An exposed strand edge, with a greasy patch on one side and charged side chains on the other, asks a binder to pair backbone with backbone while suiting both surfaces. That is the problem at this site on a Uma2 family endonuclease from Actinocorallia. All structures and outcomes here are computed, and none has been tested by experiment.

The target sequence: MAIRHRPKIQRAQTEPNVRKVFEELVVPGGFQAELVDGEIILSPSGKRLHWLLIWALIQRFAQHSQWQCVAEQTVEHPGFQDLPEPDFFLVPKTADDPAHDAEYYPADQILFAAEVVSRSNADKDKVRKESLYAKFGIPLYLVIDPFEGQCVLHREPRGSLYDDKRTLPFGEPIELPAPLNITLSTDDFRTYPKRDARRDEASDGGRPRAGTPEAPSPPEAPQEDEEAQTD

The starting design, a 77-residue minibinder: MKKEKDIVPVILENDNGSITVPIDLNELKEDAKTMTPEEFEKKYKKLIEKYAKQSPKLNLEDVLGPGIEFFYDLGKA

Predicted complex (target, then binder):
């Protein structure tokens, strides 16, 4: 008896039903929650520049009627328990079919996802998210880094890796291949200033304005005045 | 079959770093039902502080209140 080491079903505890727990969360104001690699991640909502970069993406993609821009909504894949919340993603306009009563967006409908780097866990979360979105089969994944002033485009997902990876500085246009086949301008992408960051930038990460999860609306200010895509 | 602990790892982040706090979900739910808010805060503040020692760069004050609030609401669910 003592010799047989039985693998215990207690492994069910090492595999808790974390997804059910996650689905019942109440997230404090100014924070977002994600489920990645079996862990619940509670992180501050993005700073003002983070939002402005997402808004810049919305402005570029909203001109294409075949696609729906989505911000800060949860994505799922039936093969995995992970429930990430990409900062931005695109689905085909037809994916907003009212007959789809899914609580989350299915990963196989996502044409493009983007994440804006934040100070917290930037390196760790990049590797985890890159692997996760590749496993989800998301064909194009863009990392926007306002600290280094660069973008990294990942494409050709295969298993847990993207087979192709290109780094482009802000201001250099990004060629987005199939399934999008467009050029993305980054002329007005801004970086965080290099100065004593302890002041306002430290507080921006805790900004209490929780992002509304629905399809993003323009800021209250009229867009015509802001036709200042001129940046 | 013997009932196992239901441990949920929760990562609390800010701009300075992160910690992983293992939460015993069954204990959390019981604590949320039976403790006063003051007792709950005291217990879970100590829990967060215990794991915060593993990441000295983390500004504890940024995560303490939100973390306790999150755990309380999770236990009430």
């Amino acid at each position: 008896m003592a010799i047989r080491h039985r693998p215990k079903i207690q492994r069910a505890q090492t595999e808790p039903n974390v997804r059910k727990v996650f689905e019942e969360l109440v997230v404090p104001g100014g924070f977002q929650a994600e489920l990645v690699d079996g862990e619940i991640i509670l992180s501050p909502s993005g700073k003002r520049l983070h939002w402005l970069l997402i808004w810049a993406l919305i402005q570029r993609f909203a001109q294409h009627s075949q696609w729906q821009c989505v911000a800060e909504q949860t994505v799922e894949h039936p093969g995995f328990q992970d429930l990430p919340e990409p900062d931005f993603f695109l689905v085909p306009k037809t994916a907003d079919d009212p007959a789809h009563d899914a609580e989350y967006y299915p990963a196989d409908q996502i044409l493009f996802a983007a994440e804006v780097v934040s100070r917290s866990n930037a390196d760790k979360d990049k590797v985890r998210k890159e692997s996760l979105y590749a496993k989800f089969g998301i064909p194009l994944y863009l990392v926007i880094d306002p600290f280094e002033g660069q973008c990294v485009l990942h494409r050709e997902p295969r298993g847990s890796l993207y087979d192709d990876k290109r780094t482009l500085p802000f201001g250099e246009p990004i060629e987005l291949p199939a399934p999008l086949n467009i050029t993305l301008s980054t002329d007005d992408f801004r970086t965080y200033p290099k100065r004593d960051a302890r002041r306002d930038e430290a507080s921006d990460g805790g900004r209490p304005r929780a992002g509304t999860p629905e399809a993003p609306s323009p800021p209250e200010a009229p867009q015509e005045d802001e036709e200042a895509q001129t940046d | 079959m013997k009932k196992e602990k239901d441990i949920v790892p929760v990562i609390l982040e800010n701009d300075n770093g992160s910690i992983t706090v293992p939460i015993d979900l069954n204990e959390l739910k019981e604590d949320a039902k039976t403790m006063t808010p003051e007792e709950f805060e005291k217990k879970y503040k100590k829990l967060i502080e215990k794991y915060a020692k593993q990441s000295p760069k983390l500004n504890l004050e940024d995560v303490l209140g939100p973390g306790i609030e999150f755990f309380y609401d999770l236990g009430k669910a």

The binder's first strand pairs with target Ile40 and Leu42, while its third helix covers target Val21, Leu25, Pro28 and Phe31. Each variant is built on the best design so far, the incumbent, and compared with it.

The first variant puts lysine in place of Glu69, which grazes target Pro28, and tyrosine in place of Phe70, which rests on target Leu25, Pro28, Ile40 and Leu42. The pair is predicted to weaken binding and is dropped. No reliable pose emerges. A hydroxyl may be costly in this nonpolar patch, but the charge reversal could also be responsible.

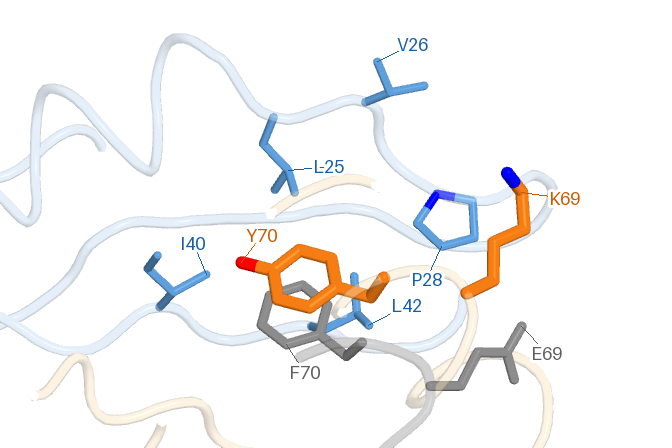
Tyrosine in place of Phe70 and lysine in place of Glu69 near target Leu25, Pro28, Ile40 and Leu42, with old side chains gray, new ones orange and target residues blue. Throughout, dashed lines are the polar contacts of just the one model drawn; only those that persist from model to model count as bonds in the text.

Serine in place of Asp6 alters a loop residue that only brushes target Asn17. The edit is predicted to be harmless but brings no gain, so aspartate stays. Serine makes no lasting contact, suggesting that little depends on this side chain.

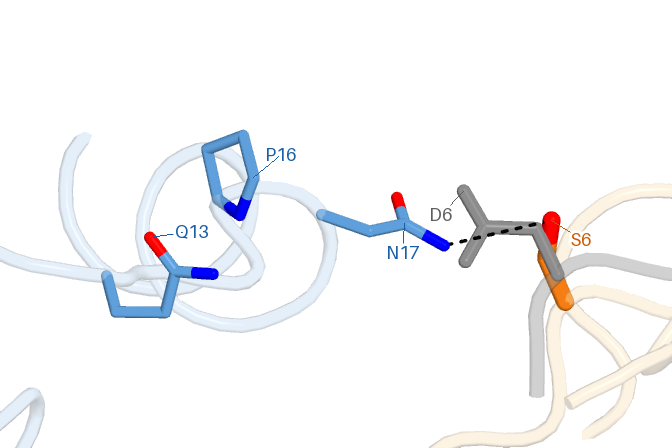
Serine in place of Asp6, near target Pro16 and Asn17.

Next come phenylalanine in place of Met1, lysine in place of Val10, aspartate in place of Ser18 and isoleucine in place of Leu74. Met1 has no steady partner, Val10 skims target Ile40, Ser18 hydrogen-bonds to target Asn121, and Leu74 lies against target Val21. Predicted affinity falls sharply, and the set is discarded. With no dependable pose, the loss cannot be traced to any one edit.

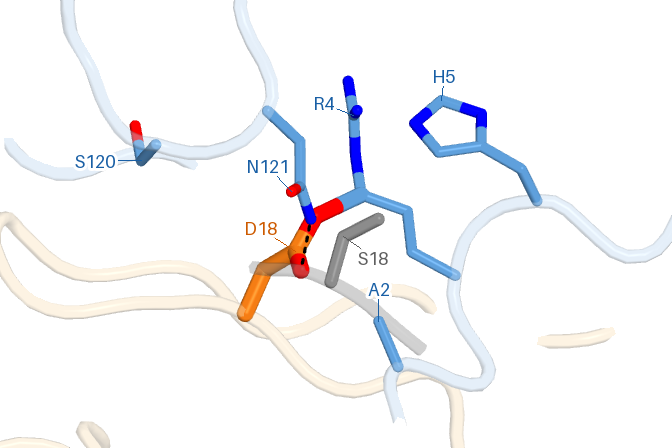
Aspartate in place of Ser18, near target Ser120 and Asn121.

Another variant has tyrosine in place of Lys5, which lacks a stable contact, and threonine in place of Asp6, beside target Asn17. It adds tryptophan in place of Leu12 and phenylalanine in place of Leu74, residues that sit on target Leu42 and Val21 respectively. It ranks far lower, leaving the incumbent unchanged. Its placement is uncertain, so crowding by the larger rings is only a guess.

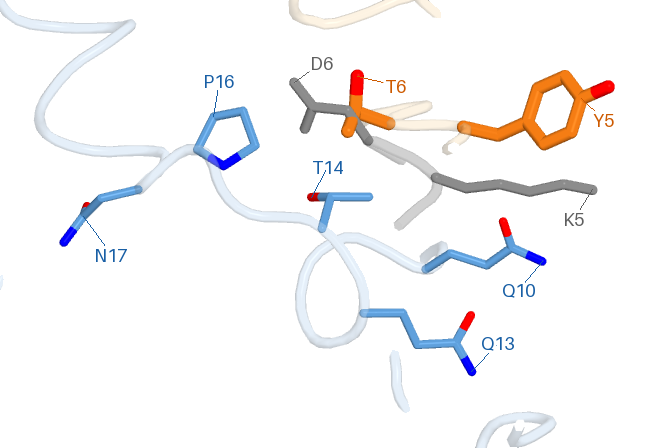
Tyrosine in place of Lys5 and threonine in place of Asp6, near target Gln13, Pro16 and Asn17.

Valine in place of Ile11 trims a residue that lies against target Glu39 and Ile41 and pairs its backbone with Ile40 and Leu42. With it comes phenylalanine in place of Asp15, the salt-bridge partner of target Lys47. The combination is predicted to strengthen binding greatly and becomes the incumbent. Val11 keeps the same contacts, while Phe15 leans on Lys47 and makes a backbone hydrogen bond to target Ser120. This comparison alone cannot divide the credit.

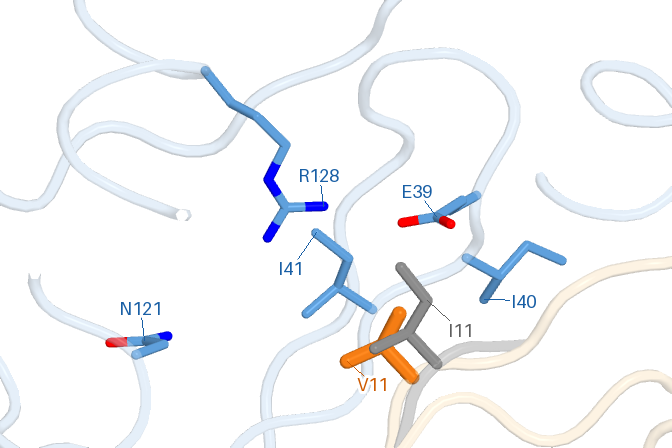
Valine in place of Ile11, beside target Glu39, Ile40 and Ile41.

Aspartate in place of Phe15 then reverses one of those edits, removing the ring from target Lys47. Predicted affinity holds about level, and Phe15 is retained. The salt bridge returns and the Ser120 bond disappears. Since this variant differs from the start only by Val11, valine appears to account for the earlier gain. Its unchanged contacts do not say why, though a smaller branched side chain may let the strands settle together more easily.

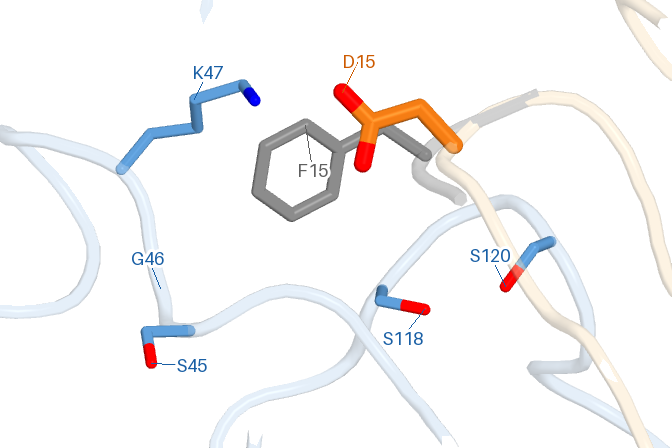
Aspartate in place of Phe15, near target Lys47 and Ser120.

In the binder's first helix, histidine in place of Leu25 changes a residue in light contact with target Asn17 and Val21. This is computed to be unfavorable, so leucine remains. Histidine packs against Val21, but the binder shifts, and its Asn14 and Phe15 lose their hydrogen bonds to target Ser120. Accommodating the ring may disturb the distant end of the interface.

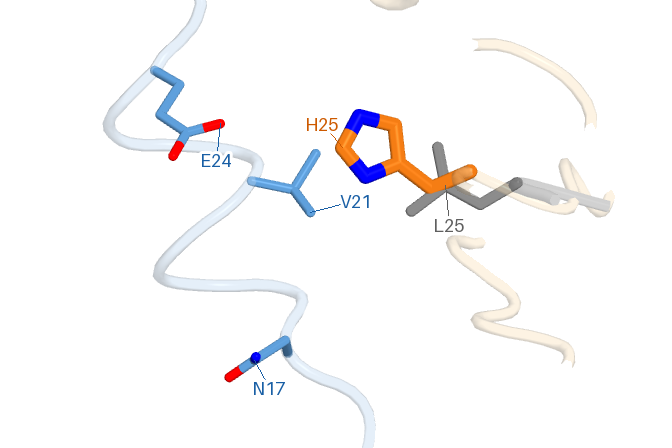
Histidine in place of Leu25, near target Asn17, Val21 and Glu24.

The pairing strand now receives arginine in place of Val11, tyrosine in place of Leu12, isoleucine in place of Glu13 and lysine in place of Asn14. The first three original residues line target Glu39 through Ser43, with Glu13 also reaching Asn121 and lying near the like-charged Asp125. Asn14 bonds to target Ser120. The variant ranks much lower and is set aside. No credible pose is found, plausibly because so much of the paired strand changes at once.

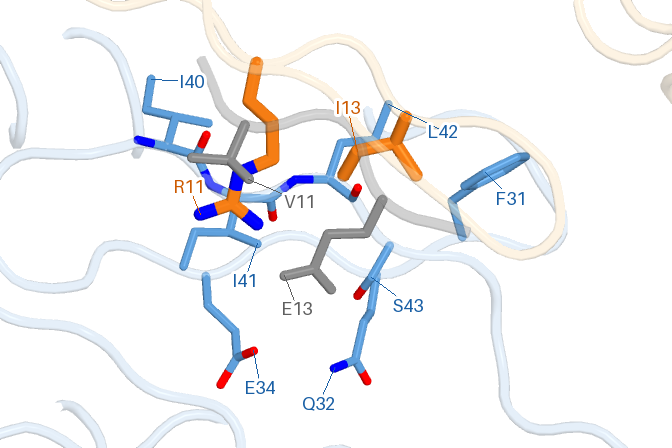
Isoleucine in place of Glu13 and arginine in place of Val11, overlaid on the incumbent's pose beside target Ile40, Ile41, Leu42 and Ser43.

A further set combines glutamate in place of Lys2, leucine in place of Val8, lysine in place of Val11 and isoleucine in place of Thr20. Lys2 has no regular partner, Val8 rests on target Ile40, Val11 sits on target Glu39 and Ile41, and Thr20 grazes target Glu39 and Lys124. Together they are predicted to be very harmful, and none is kept. The complex has no well-defined arrangement. A long cation at position 11 may fit poorly despite the nearby Glu39, although neither arginine nor lysine is tested alone.

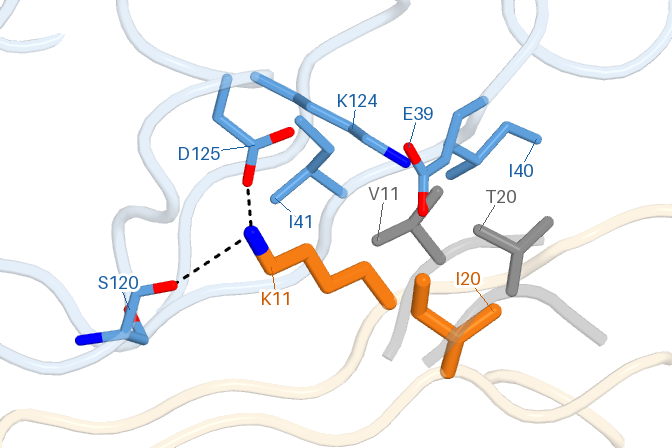
Lysine in place of Val11 and isoleucine in place of Thr20, near target Glu39, Ile41 and Lys124.

Tryptophan in place of Glu13, which lies on target Ile41 and Ser43 near Asp125, comes with phenylalanine in place of Asp73, which skims target Val26. Predicted affinity falls steeply, and the incumbent stands. The binder finds no convincing position. Removing a possible repulsion from Asp125 does not suffice here, perhaps because one or both rings are too bulky.

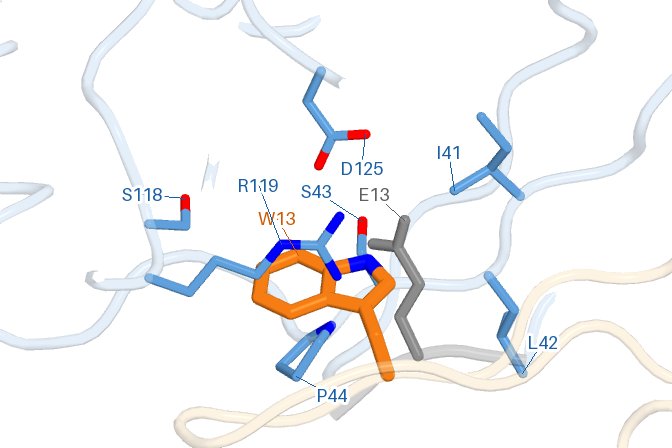
Tryptophan in place of Glu13, near target Ile41, Ser43, Arg119 and Asp125.

Serine in place of Gly17 adds a side chain where the binder just reaches target Ser120. The variant ranks about the same and is not adopted. Serine's contact is equally faint, and a shift that brings binder Phe15 onto target Pro44 yields no clear benefit.

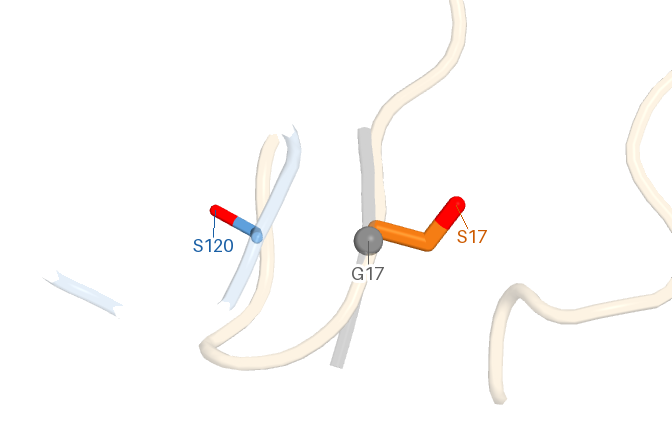
Serine in place of Gly17, beside target Ser120.

The following variant carries glutamine in place of Glu4, isoleucine in place of Val10, histidine in place of Asn16 and leucine in place of Phe70. Glu4 makes no steady contact, Val10 and Asn16 brush target Ile40 and Ser120 respectively, and Phe70 covers target Leu25, Pro28, Ile40 and Leu42. The set is computed to be favorable, and all four edits carry forward.

Leu70 keeps only Leu25 and Pro28, Ile10 still skims Ile40, His16 grazes target Arg119, and Gln4 stays free. As the pose shifts, binder Val8 meets target Val21, Pro66 meets Pro28, and Glu13 forms a salt bridge with Arg119, while hydrogen bonds to target Asn17 and Ser120 are lost. The smaller leucine might permit this reseating, but its effect is not isolated.

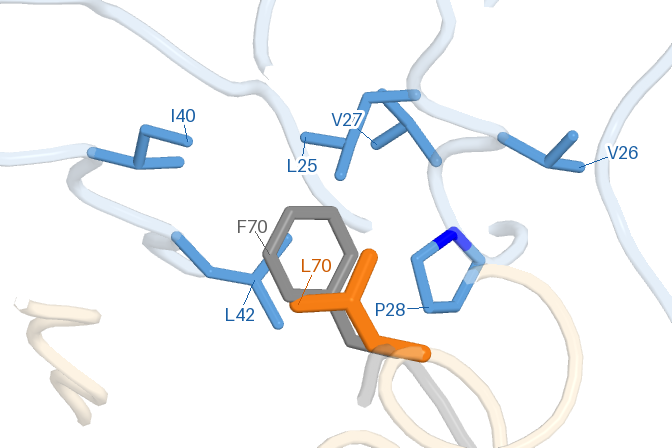
Leucine in place of Phe70, near target Leu25, Pro28, Ile40 and Leu42.

Asparagine in place of Pro9 changes a residue that rests on target Glu39 and pairs with Ile40. It accompanies aspartate in place of Asn14, now loosely touching target Pro44 and Arg119. The result is predicted to be neutral, so the incumbent is unchanged. Asn9 preserves the pairing and adds a hydrogen bond to Glu39, and Asp14 only skims Pro44. Binder Val8 loses target Val21, which may offset the new bond.

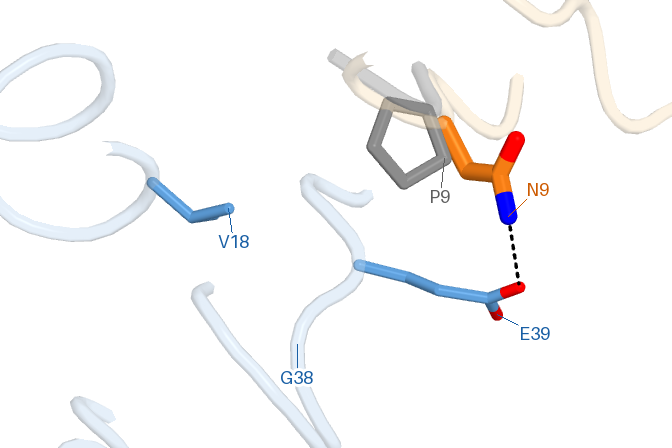
Asparagine in place of Pro9, near target Val18, Gly38 and Glu39.

Asparagine in place of Leu25 revisits the binder's light contact with target Asn17 and Val21. This edit is predicted to be helpful and joins the incumbent. Asn25 packs against Val21, binder Lys29 forms a salt bridge with target Glu24, and binder Leu70 and Leu74 gain contacts with target Leu42 and Glu24 respectively. Histidine also reached Val21, in an earlier background, so that contact is unlikely to be the whole explanation. The more compact amide may let the helices sit closer to the target.

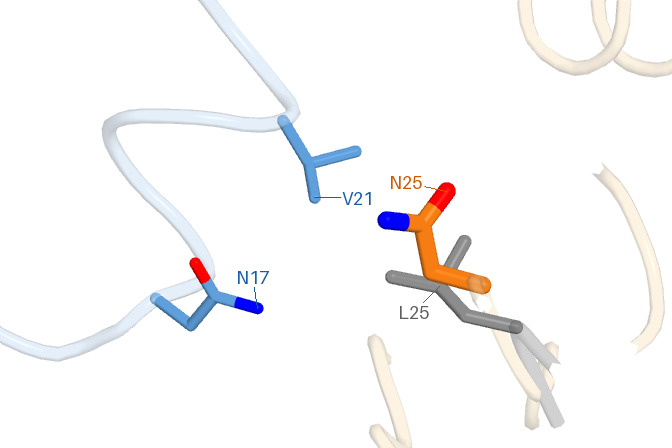
Asparagine in place of Leu25, near target Asn17 and Val21.

Phenylalanine in place of Pro9 alters the residue lying on target Glu39 and paired with Ile40. It is predicted to weaken binding severely and is rejected. No trustworthy pose remains. Because asparagine was tolerated here, the aromatic bulk is a likelier cause than the loss of proline.

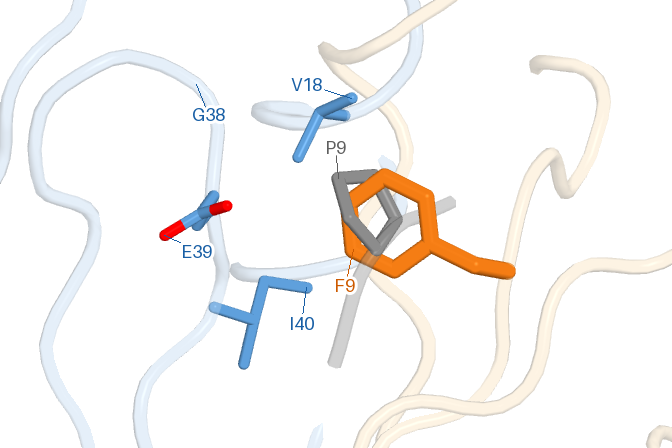
Phenylalanine in place of Pro9, overlaid on the incumbent's pose near target Val18, Glu39 and Ile40.

The best design overall carries Gln4, Ile10, Val11, Phe15, His16, Asn25 and Leu70. It ranks far higher than the start, and its interface is predicted with confidence.

Its sequence: MKKQKDIVPIVLENFHGSITVPIDNNELKEDAKTMTPEEFEKKYKKLIEKYAKQSPKLNLEDVLGPGIELFYDLGKA

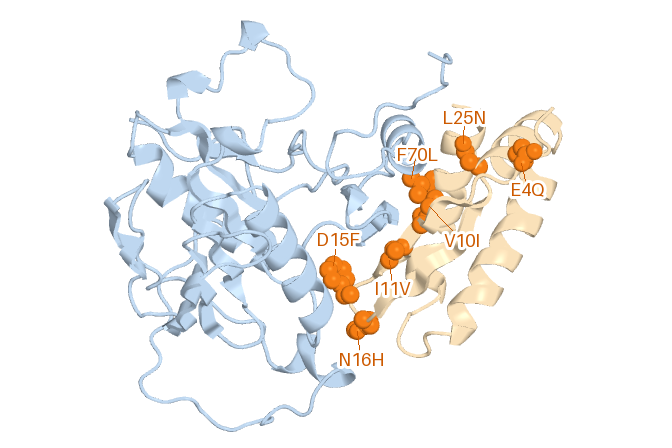
The final complex, with the target pale blue, the binder pale orange and side chains that differ from the start as orange spheres.

For this target, the predictions favor a binder strand whose positions 9, 11 and 13 pair with target Ile40 and Leu42. Valine at 11 has the clearest support, and position 9 suits proline or, apparently, asparagine. Leu12 and Glu13 stay in every successful variant, while position 15 can meet target Lys47 with either a ring or a carboxylate. Aliphatic side chains at binder positions 8, 70 and 74 cover the patch formed by target Val21, Leu25, Pro28, Ile40 and Leu42. A compact asparagine at binder position 25 is favored, with Lys29 reaching target Glu24.

The predictions argue against phenylalanine at 9 and histidine at 25. More tentatively, since these edits come only in groups, they discourage long cations at 11, large aromatics at 12, 13, 73 and 74, and tyrosine at 70.